The target is an ester cyclase from Actinomycetes. The site combines exposed loops with neighbouring strands and helices, offering a mix of hydrophobic and charged side chains to a 63-residue helical minibinder.

Target sequence: MAERKALCLEMVAAWNRWDLDGIIRHWSPDIVHYSEDNEVGSADMIKLMEGGLKAFPDLRLDVKSIMAEEDRVILRITVTATHQGEFMGVEPTGKPVSWHLVEELRFAEGKVVEHWDVINMRPLLVRLGKLPDVPKVDLEGARA

Starting binder: RRRRRRRLAGARRIRSPRDAEELVEDGFTASEIFDILIAQGASARQLMYYNPIVRELLERRAQ

Predicted complex (target, then binder):
């Protein structure tokens, strides 16, 4: 478990150096990727990763929590970046952006054999003008 | 022509790259295409998947 957590943190560090090969080398040739309910092919996943770096070349992953049990590791991550490339028909704004994701990785024989994620892109979409900004619910008055 | 395109936008759905290509041929902008994807509930990965596709389609049409 501690060894698998260290590998995941190493892959995050590779992301933060923009070293995609430092991530992919930990993948089994037979890795299966999922995002929510959809399978994503490895070639498509690599293209998604490369595309993200083009629009957000200063992208940083901040690991908020990491948990492991048996052969699985789960990471809760906040992404921060600057909007420096065209994305979804929006020309670069130069503004800071952020979003959140959860990743789950399953290991076999020291390699990642399964990757699942969910991405909460709403804060990015609001910043890009693709969704309306809505007030947050204030729960401070409910109880201390 | 443009009025016809606008009337059809609310009924349009994107289930494949072919659907995005039809919207580009009908004169929709990238921003309008992504508004349709968001309104139909596209996931974050689906939005990211379509981003280079829509850009390429628009670049080809501009040629």
């Amino acid at each position: 478990m501690a060894e698998r957590k260290a590998l995941c943190l190493e892959m995050v560090a590779a992301w933060n150096r923009w070293d995609l090969d430092g991530i992919i080398r930990h993948w089994s040739p037979d890795i299966v990727h999922y995002s929510e309910d959809n399978e994503v092919g490895s070639a498509d996943m690599i293209k998604l990763m490369e595309g993200g770096l083009k629009a957000f070349p200063d992208l940083r992953l901040d690991v908020k929590s990491i948990m492991a049990e048996e052969d699985r590791v789960i990471l809760r991550i906040t992404v921060t970046a600057t909007h420096q490339g065209e994305f979804m028909g929006v020309e670069p704004t130069g503004k800071p952006v952020s979003w959140h994701l959860v990743e789950e990785l399953r290991f076999a024989e020291g390699k990642v054999v399964e990757h699942w994620d969910v991405i909460n892109m709403r804060p990015l979409l609001v910043r890009l003008g693709k969704l309306p900004d809505v007030p947050k619910v204030d729960l401070e008055g409910a109880r201390a | 022509r443009r009025r016809r395109r606008r009337r059809l936008a609310g009924a349009r759905r994107i289930r494949s790259p072919r659907d995005a290509e039809e919207l580009v041929e009908d004169g929709f902008t990238a921003s309008e295409i992504f508004d349709i994807l968001i309104a139909q509930g596209a996931s974050a990965r689906q939005l990211m998947y379509y981003n280079p596709i829509v850009r390429e389609l628009l670049e080809r049409r501009a040629q």

All structures and outcomes here are computed predictions, untested by experiment.

At the start, the binder's second helix rests F34 and I38 against target M88, while S31 and D35 make polar contacts with target K130. Its third helix sets A44 against target I119 and M121, hydrogen-bonds N51 to the backbone of target M88, and pairs R45 and R55 with target D117 and E86, respectively. Each variant builds on the current lead, initially this design.

## Variant 1

Binding-wise, the I38L+A44R+M48A variant is predicted to be severely impaired. In the lead, binder I38 touches target M88 and K130, while A44 and M48 both meet target M121. The variant cannot be placed reliably. Arginine may crowd position 44, and alanine removes hydrophobic surface at 48, but neither effect is isolated.

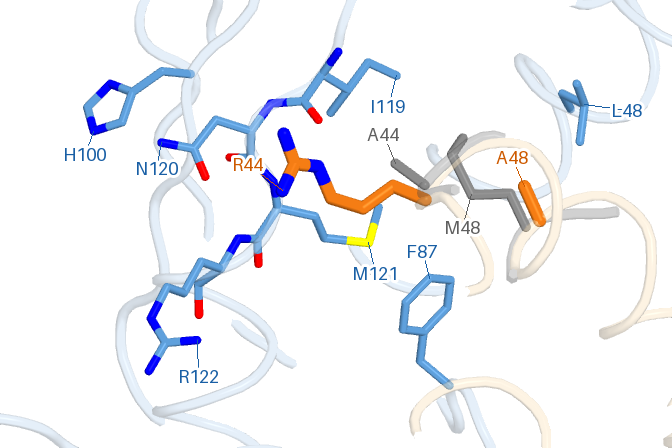
A44R and M48A overlaid on the earlier pose near target I119 and M121, with old side chains gray, new ones orange and target residues blue. Dashes in these pictures mark polar contacts in a single prediction; only those that persist from model to model count as bonds in the text.

## Variant 2

A30L+Q46N is expected to be a much worse binder. Leucine fits against target M88 and G89, which alanine only grazes. Meanwhile, binder position 46 loses its faint touch on target N38, and binder N51 slips off target F87. These modest shifts do not readily explain so large a drop.

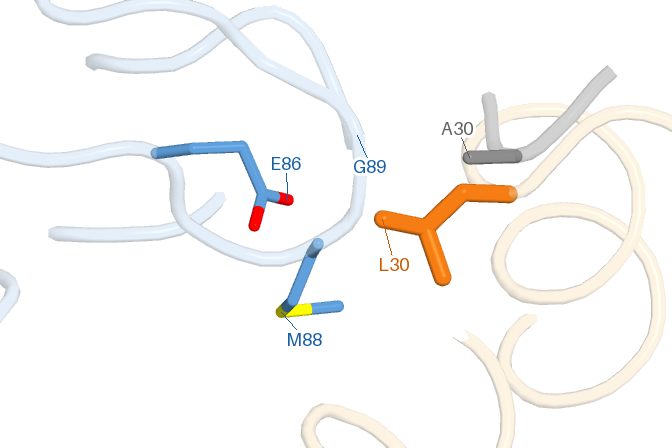
A30L beside target E86, M88 and G89.

## Variant 3

The modelled interface of A44P+L47N is likely worse than the current lead's. Proline keeps alanine's contacts with target I119 and M121. Asparagine at 47 retains target M88 but loses L125, so a polar amide may be a poor substitute for leucine among these greasy neighbours.

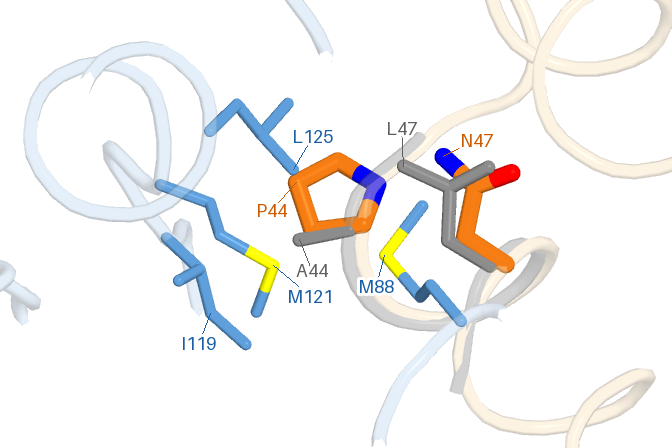
A44P and L47N with target M88, I119, M121 and L125.

## Variant 4

Predicted binding is impaired for A30Y+R45W. Tyrosine hydrogen-bonds to target E86 and lies along M88 and G89. Tryptophan reaches target N38, V40 and L48 but gives up arginine's salt bridge to D117. Binder I38 also loses target M88, suggesting that the added bulk disturbs packing elsewhere.

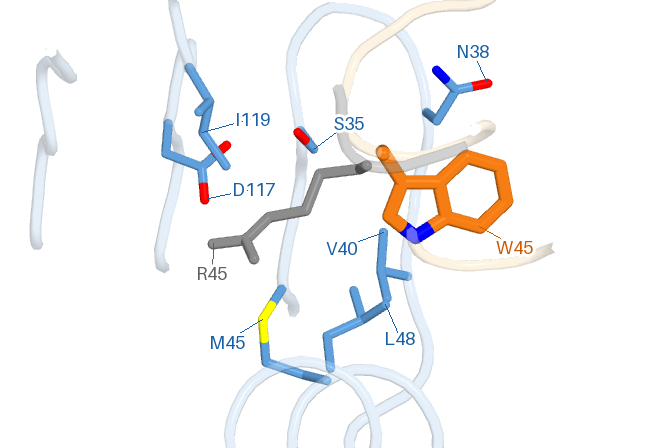
R45W among target S35, N38, V40, L48 and D117.

## Variant 5

A30K+A44S is predicted to be a better binder and becomes the current lead. Where alanine hardly reaches the loop, lysine lays its hydrocarbon stem along target M88 and G89 and forms a salt bridge with E86. Serine preserves the packing against target I119 and M121 while adding hydrogen bonds to their backbone. Both changes add polar contacts, and either could drive the gain.

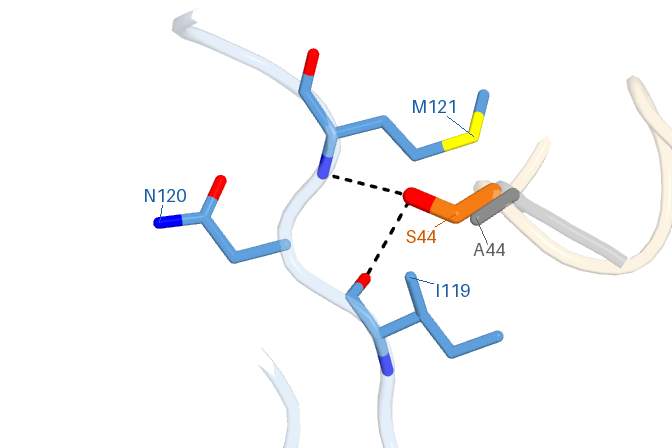
A44S next to target I119, N120 and M121.

## Variant 6

The computed interface of E22R+F34M+R45L is likely better than the lead's, and all three changes carry forward. Leucine trades arginine's bridge to target D117 for packing that takes in N38 and V40, a plausible fit for a partly hydrophobic patch. Methionine keeps phenylalanine's contact with target M88, and binder position 22 has no lasting contact either way.

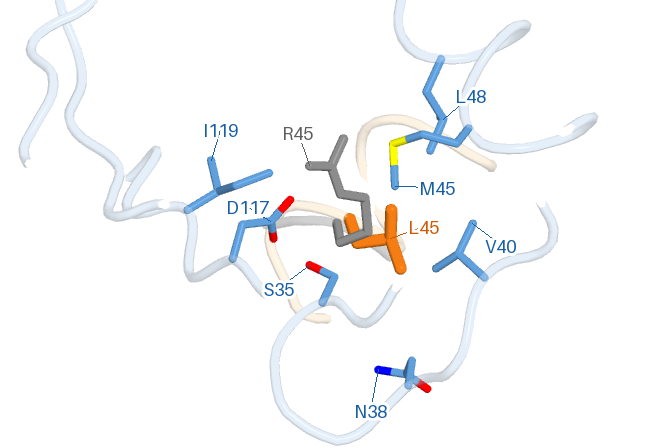
R45L with target S35, N38, V40, L48 and D117.

## Variant 7

In binding terms, S31E+N51S is predicted to be badly impaired. Glutamate gains a salt bridge to target K130 but loses serine's hydrogen bonds to it and the contact with G89. Serine at 51 still bonds to the backbone of target M88, without asparagine's packing on F87 and M88. The new charge pair apparently cannot offset these losses.

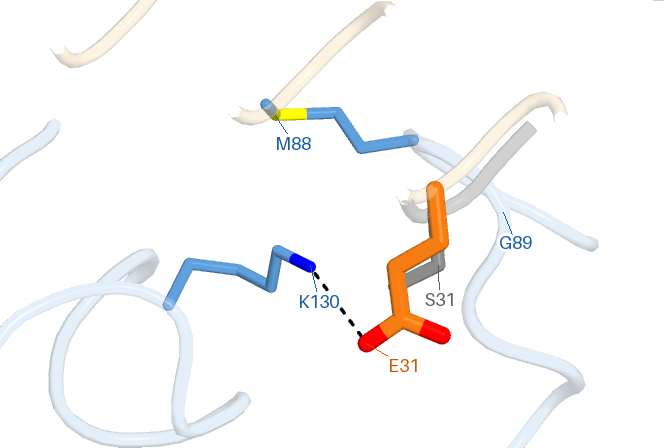
S31E near target M88, G89 and K130.

## Variant 8

S31E+M34A+N51L is modelled as a far worse binder, with no dependable placement. In the lead, all three positions touch target M88 or G89. Alanine offers much less packing surface than methionine, and leucine's side chain cannot hydrogen-bond as asparagine's does, so the hold on this loop may weaken at several points.

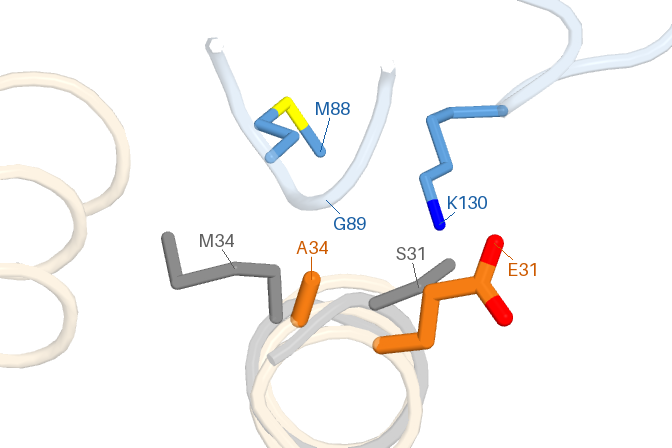
S31E and M34A with target M88, G89 and K130.

## Variant 9

For M34R+R55K, the predicted interface is much poorer than the current lead's. Binder M34 normally rests on target M88, and R55 pairs with target E86; the variant's contacts are too uncertain to read. Since lysine preserves the charge at 55, the new charge at hydrophobic position 34 is the likelier culprit.

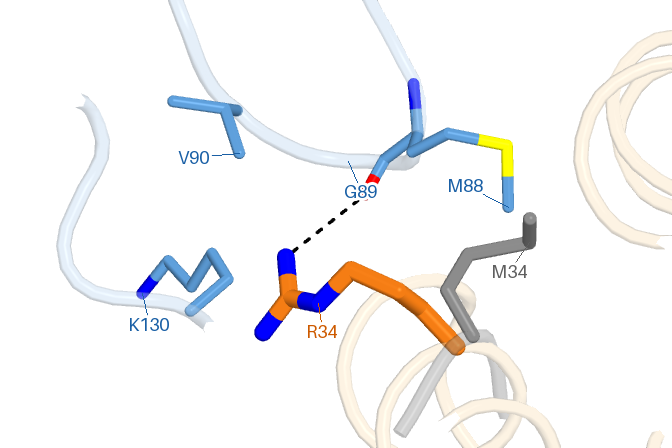
M34R beside target M88, G89, V90 and K130.

## Variant 10

Binding-wise, M34I+I53V+R55S is predicted to be about unchanged, so the lead stays. Isoleucine keeps target M88 and adds K130, although binder I38 loses its own M88 contact. Binder position 53 remains off the interface. Serine at 55 gives up the salt bridge to target E86, hinting that this pairing is dispensable.

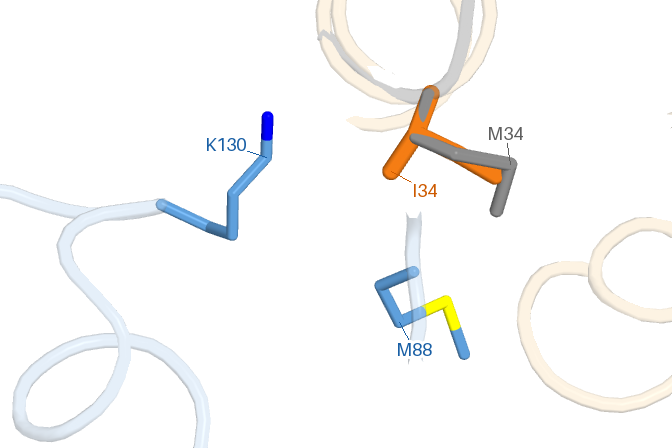
M34I with target M88 and K130.

## Variant 11

K30R+A39L+Q46G is expected to bind far worse and finds no convincing pose. Of the original residues, only K30 engages the target firmly, at E86, M88 and G89. Arginine keeps the charge but changes the shape, leucine adds bulk away from the interface, and glycine may loosen the third helix. The cause remains unresolved.

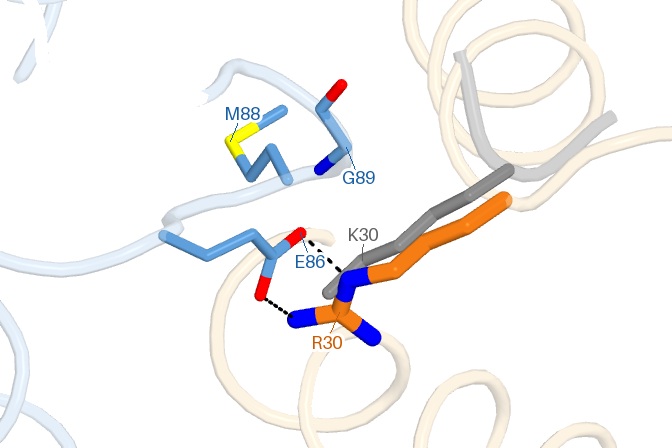
K30R near target E86, M88 and G89.

## Variant 12

The modelled interface of K30A+I36V+S44A likely falls short of the lead's. Restoring both alanines removes the salt bridge to target E86 and the hydrogen bonds to the backbone of I119 and M121. Binder position 36 makes no stable contact before or after, so the result supports the value of the K30 and S44 pair.

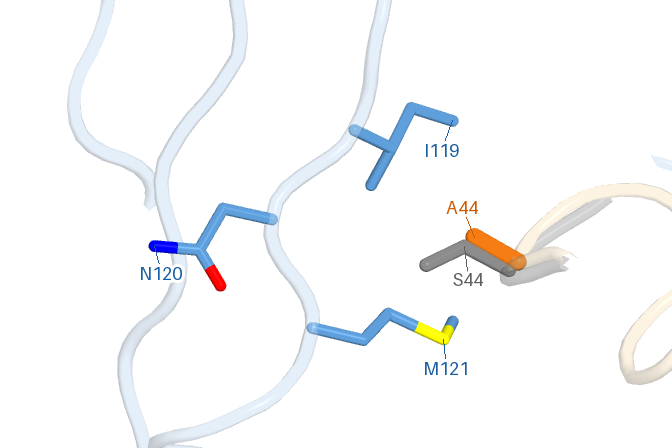
S44A beside target I119, N120 and M121.

## Variant 13

Computed binding is impaired for K30A+L45M+Y50F. Alanine again forfeits the bridge to target E86. Methionine keeps target S35 and L48 but exchanges N38 and V40 for the target's own M45. Binder position 50 stays out of contact, and a new touch between binder Y49 and target D44 apparently does not compensate.

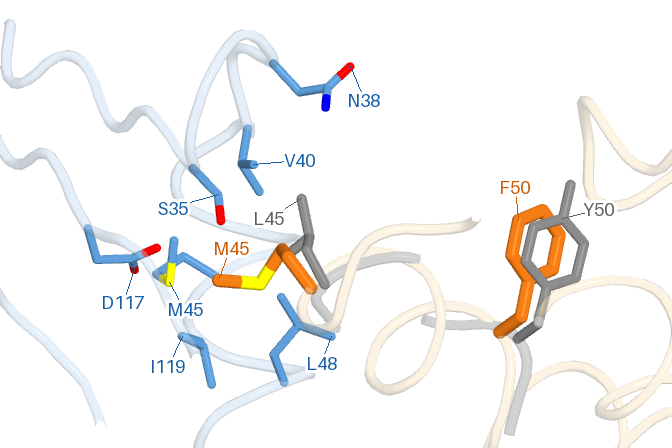
L45M and Y50F with target S35, N38, V40, M45 and L48.

## Variant 14

K30A+M34Q+R61K is predicted to be a much weaker binder, with no trustworthy pose. Binder R61 lies off the interface in the lead, whereas K30 and M34 both cover target M88. Shortening one and making the other polar plausibly undermines that packing.

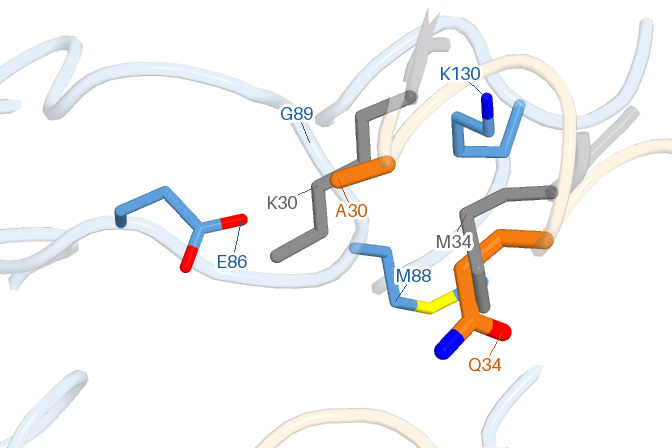
K30A and M34Q around target E86, M88, G89 and K130.

## Variant 15

Against the target, M34W+I38L+S44L has a far worse computed interface than the current lead. Its placement is uncertain, leaving only the old contacts as clues. Leucine cannot reproduce serine's side-chain hydrogen bonding at target I119 and M121 and may be too large there. The other changes reshape the surface facing target M88.

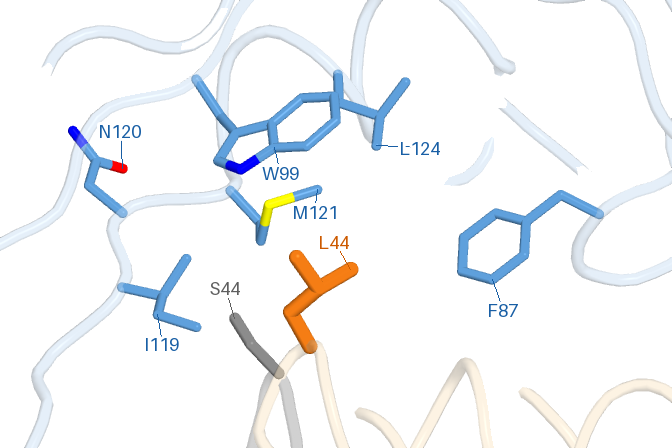
S44L among target F87, W99, I119, M121 and L124.

## Variant 16

Binding by K30M+L45V is predicted to be sharply impaired. Methionine still lies along target M88 and G89 but has no charge to pair with E86. Valine keeps target S35 and N38 while losing V40 and L48. Hydrophobic contact alone may be insufficient at binder position 30, though valine could share the blame.

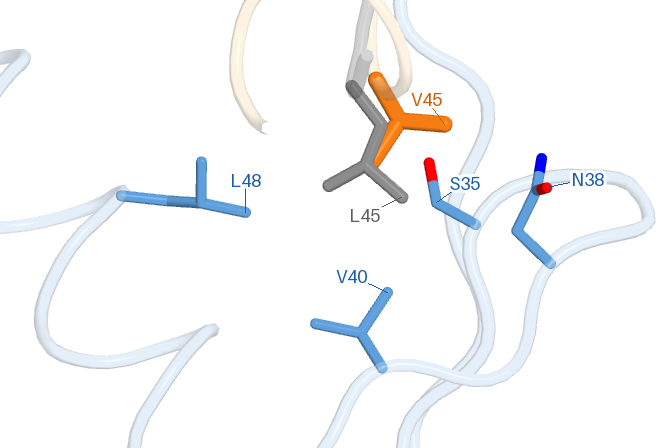
L45V facing target S35, N38, V40 and L48.

## Variant 17

L45G+R55S+R61K is modelled as a better binder and becomes the current lead. Glycine abandons leucine's packing and only brushes target S35 and I119. Serine drops the bridge to target E86, and position 61 remains out of contact.

The gains appear elsewhere: binder M48 meets target F87, Y49 meets target D44, and P52 meets target K47. Smaller side chains may let the third helix settle differently, outweighing the contacts that binder I38 and N51 lose with target L131 and M88.

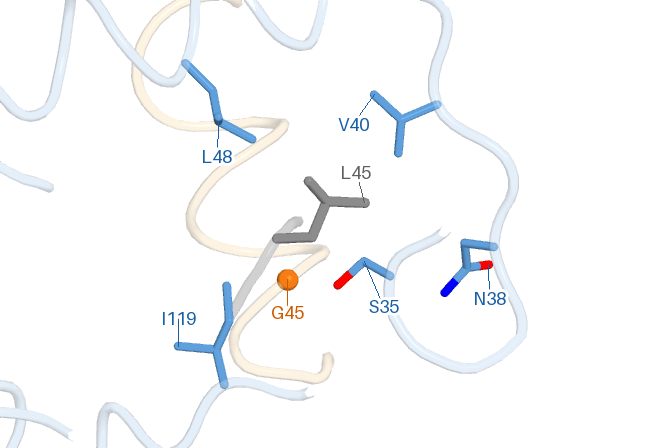
L45G with target S35, N38, V40, L48 and I119.

## Variant 18

The predicted interface of K30A+N51Q+P52M is likely worse than the new lead's. Glutamine keeps the hydrogen bond to the backbone of target M88, and methionine extends proline's contact with target K47 to D44 and L48. However, the bridge to target E86 disappears and binder I38 leaves target M88, losses that may outweigh the extra packing.

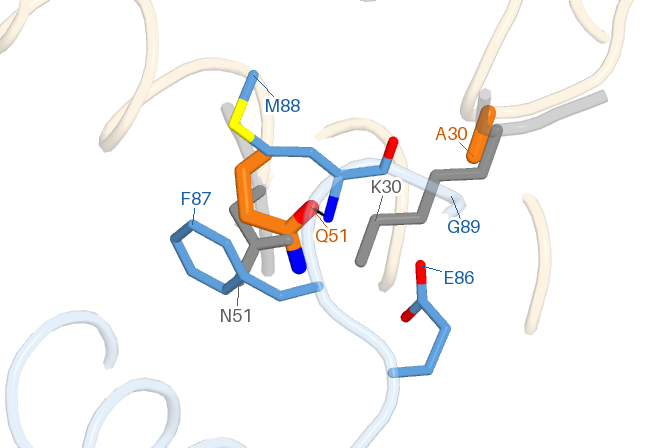
N51Q and K30A along target E86, F87, M88 and G89.

## Variant 19

Binding-wise, K30A+G45L+N51Q is predicted to be heavily impaired. Alanine loses the bridge to target E86, and glutamine hydrogen-bonds to E86 instead of the M88 backbone. Leucine regains target S35, N38 and V40, while binder M48 loses target F87, and P52 and E56 lose target K47. This fits the idea that bulk at 45 alters how the helix sits.

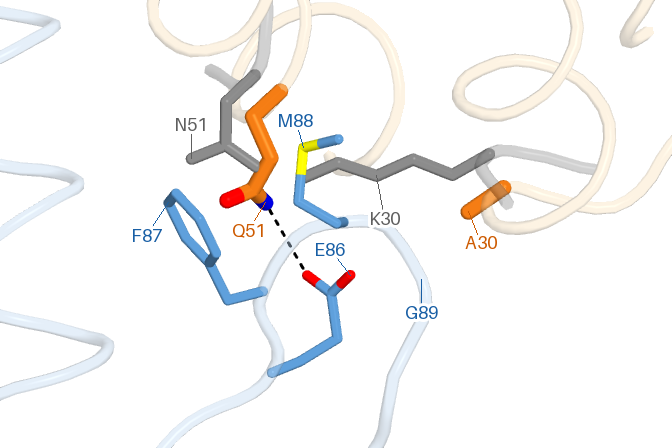
N51Q and K30A beside target E86, F87, M88 and G89.

## What the target wants

The best design is variant 17, predicted to bind far better than the start. It carries E22R+A30K+F34M+A44S+R45G+R55S+R61K.

Final binder: RRRRRRRLAGARRIRSPRDAERLVEDGFTKSEIMDILIAQGASSGQLMYYNPIVSELLERKAQ

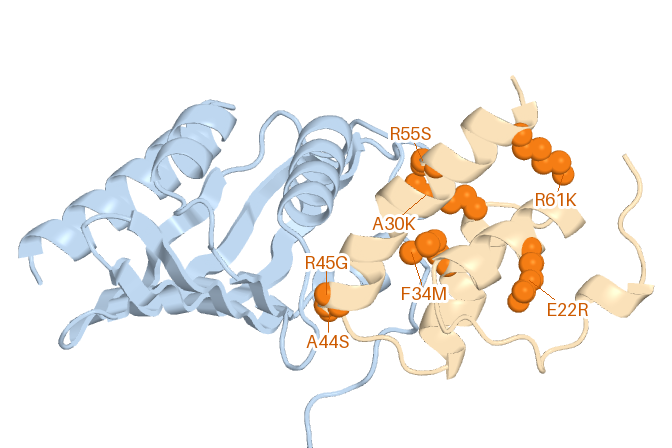
The final complex, with the target pale blue, the binder pale orange and side chains that differ from the start as orange spheres.

Because the changes come in groups, preferences at single positions are inferences. Around the target loop from E86 to G89, the predictions favor a binder with lysine at 30 for both packing and charge, a moderately sized hydrophobic residue such as methionine or isoleucine at 34, and asparagine at 51 for backbone hydrogen bonding. Binder S31, D35 and I38 hold the nearby target K130.

Along the binder's third helix, they favor a small hydrogen-bonding serine at 44, facing the backbone of target I119 and M121, with hydrophobic support from binder L47 and M48. Glycine at 45 with serine at 55 suits an arrangement in which binder Y49 reaches target V40 and D44, and binder P52 and E56 meet target K47.

The predictions argue against replacing binder K30 or N51, putting glutamate at 31, making 34 or 47 polar, or adding bulk at 44 and 45. An extra local contact is a poor trade when it displaces others along the helix.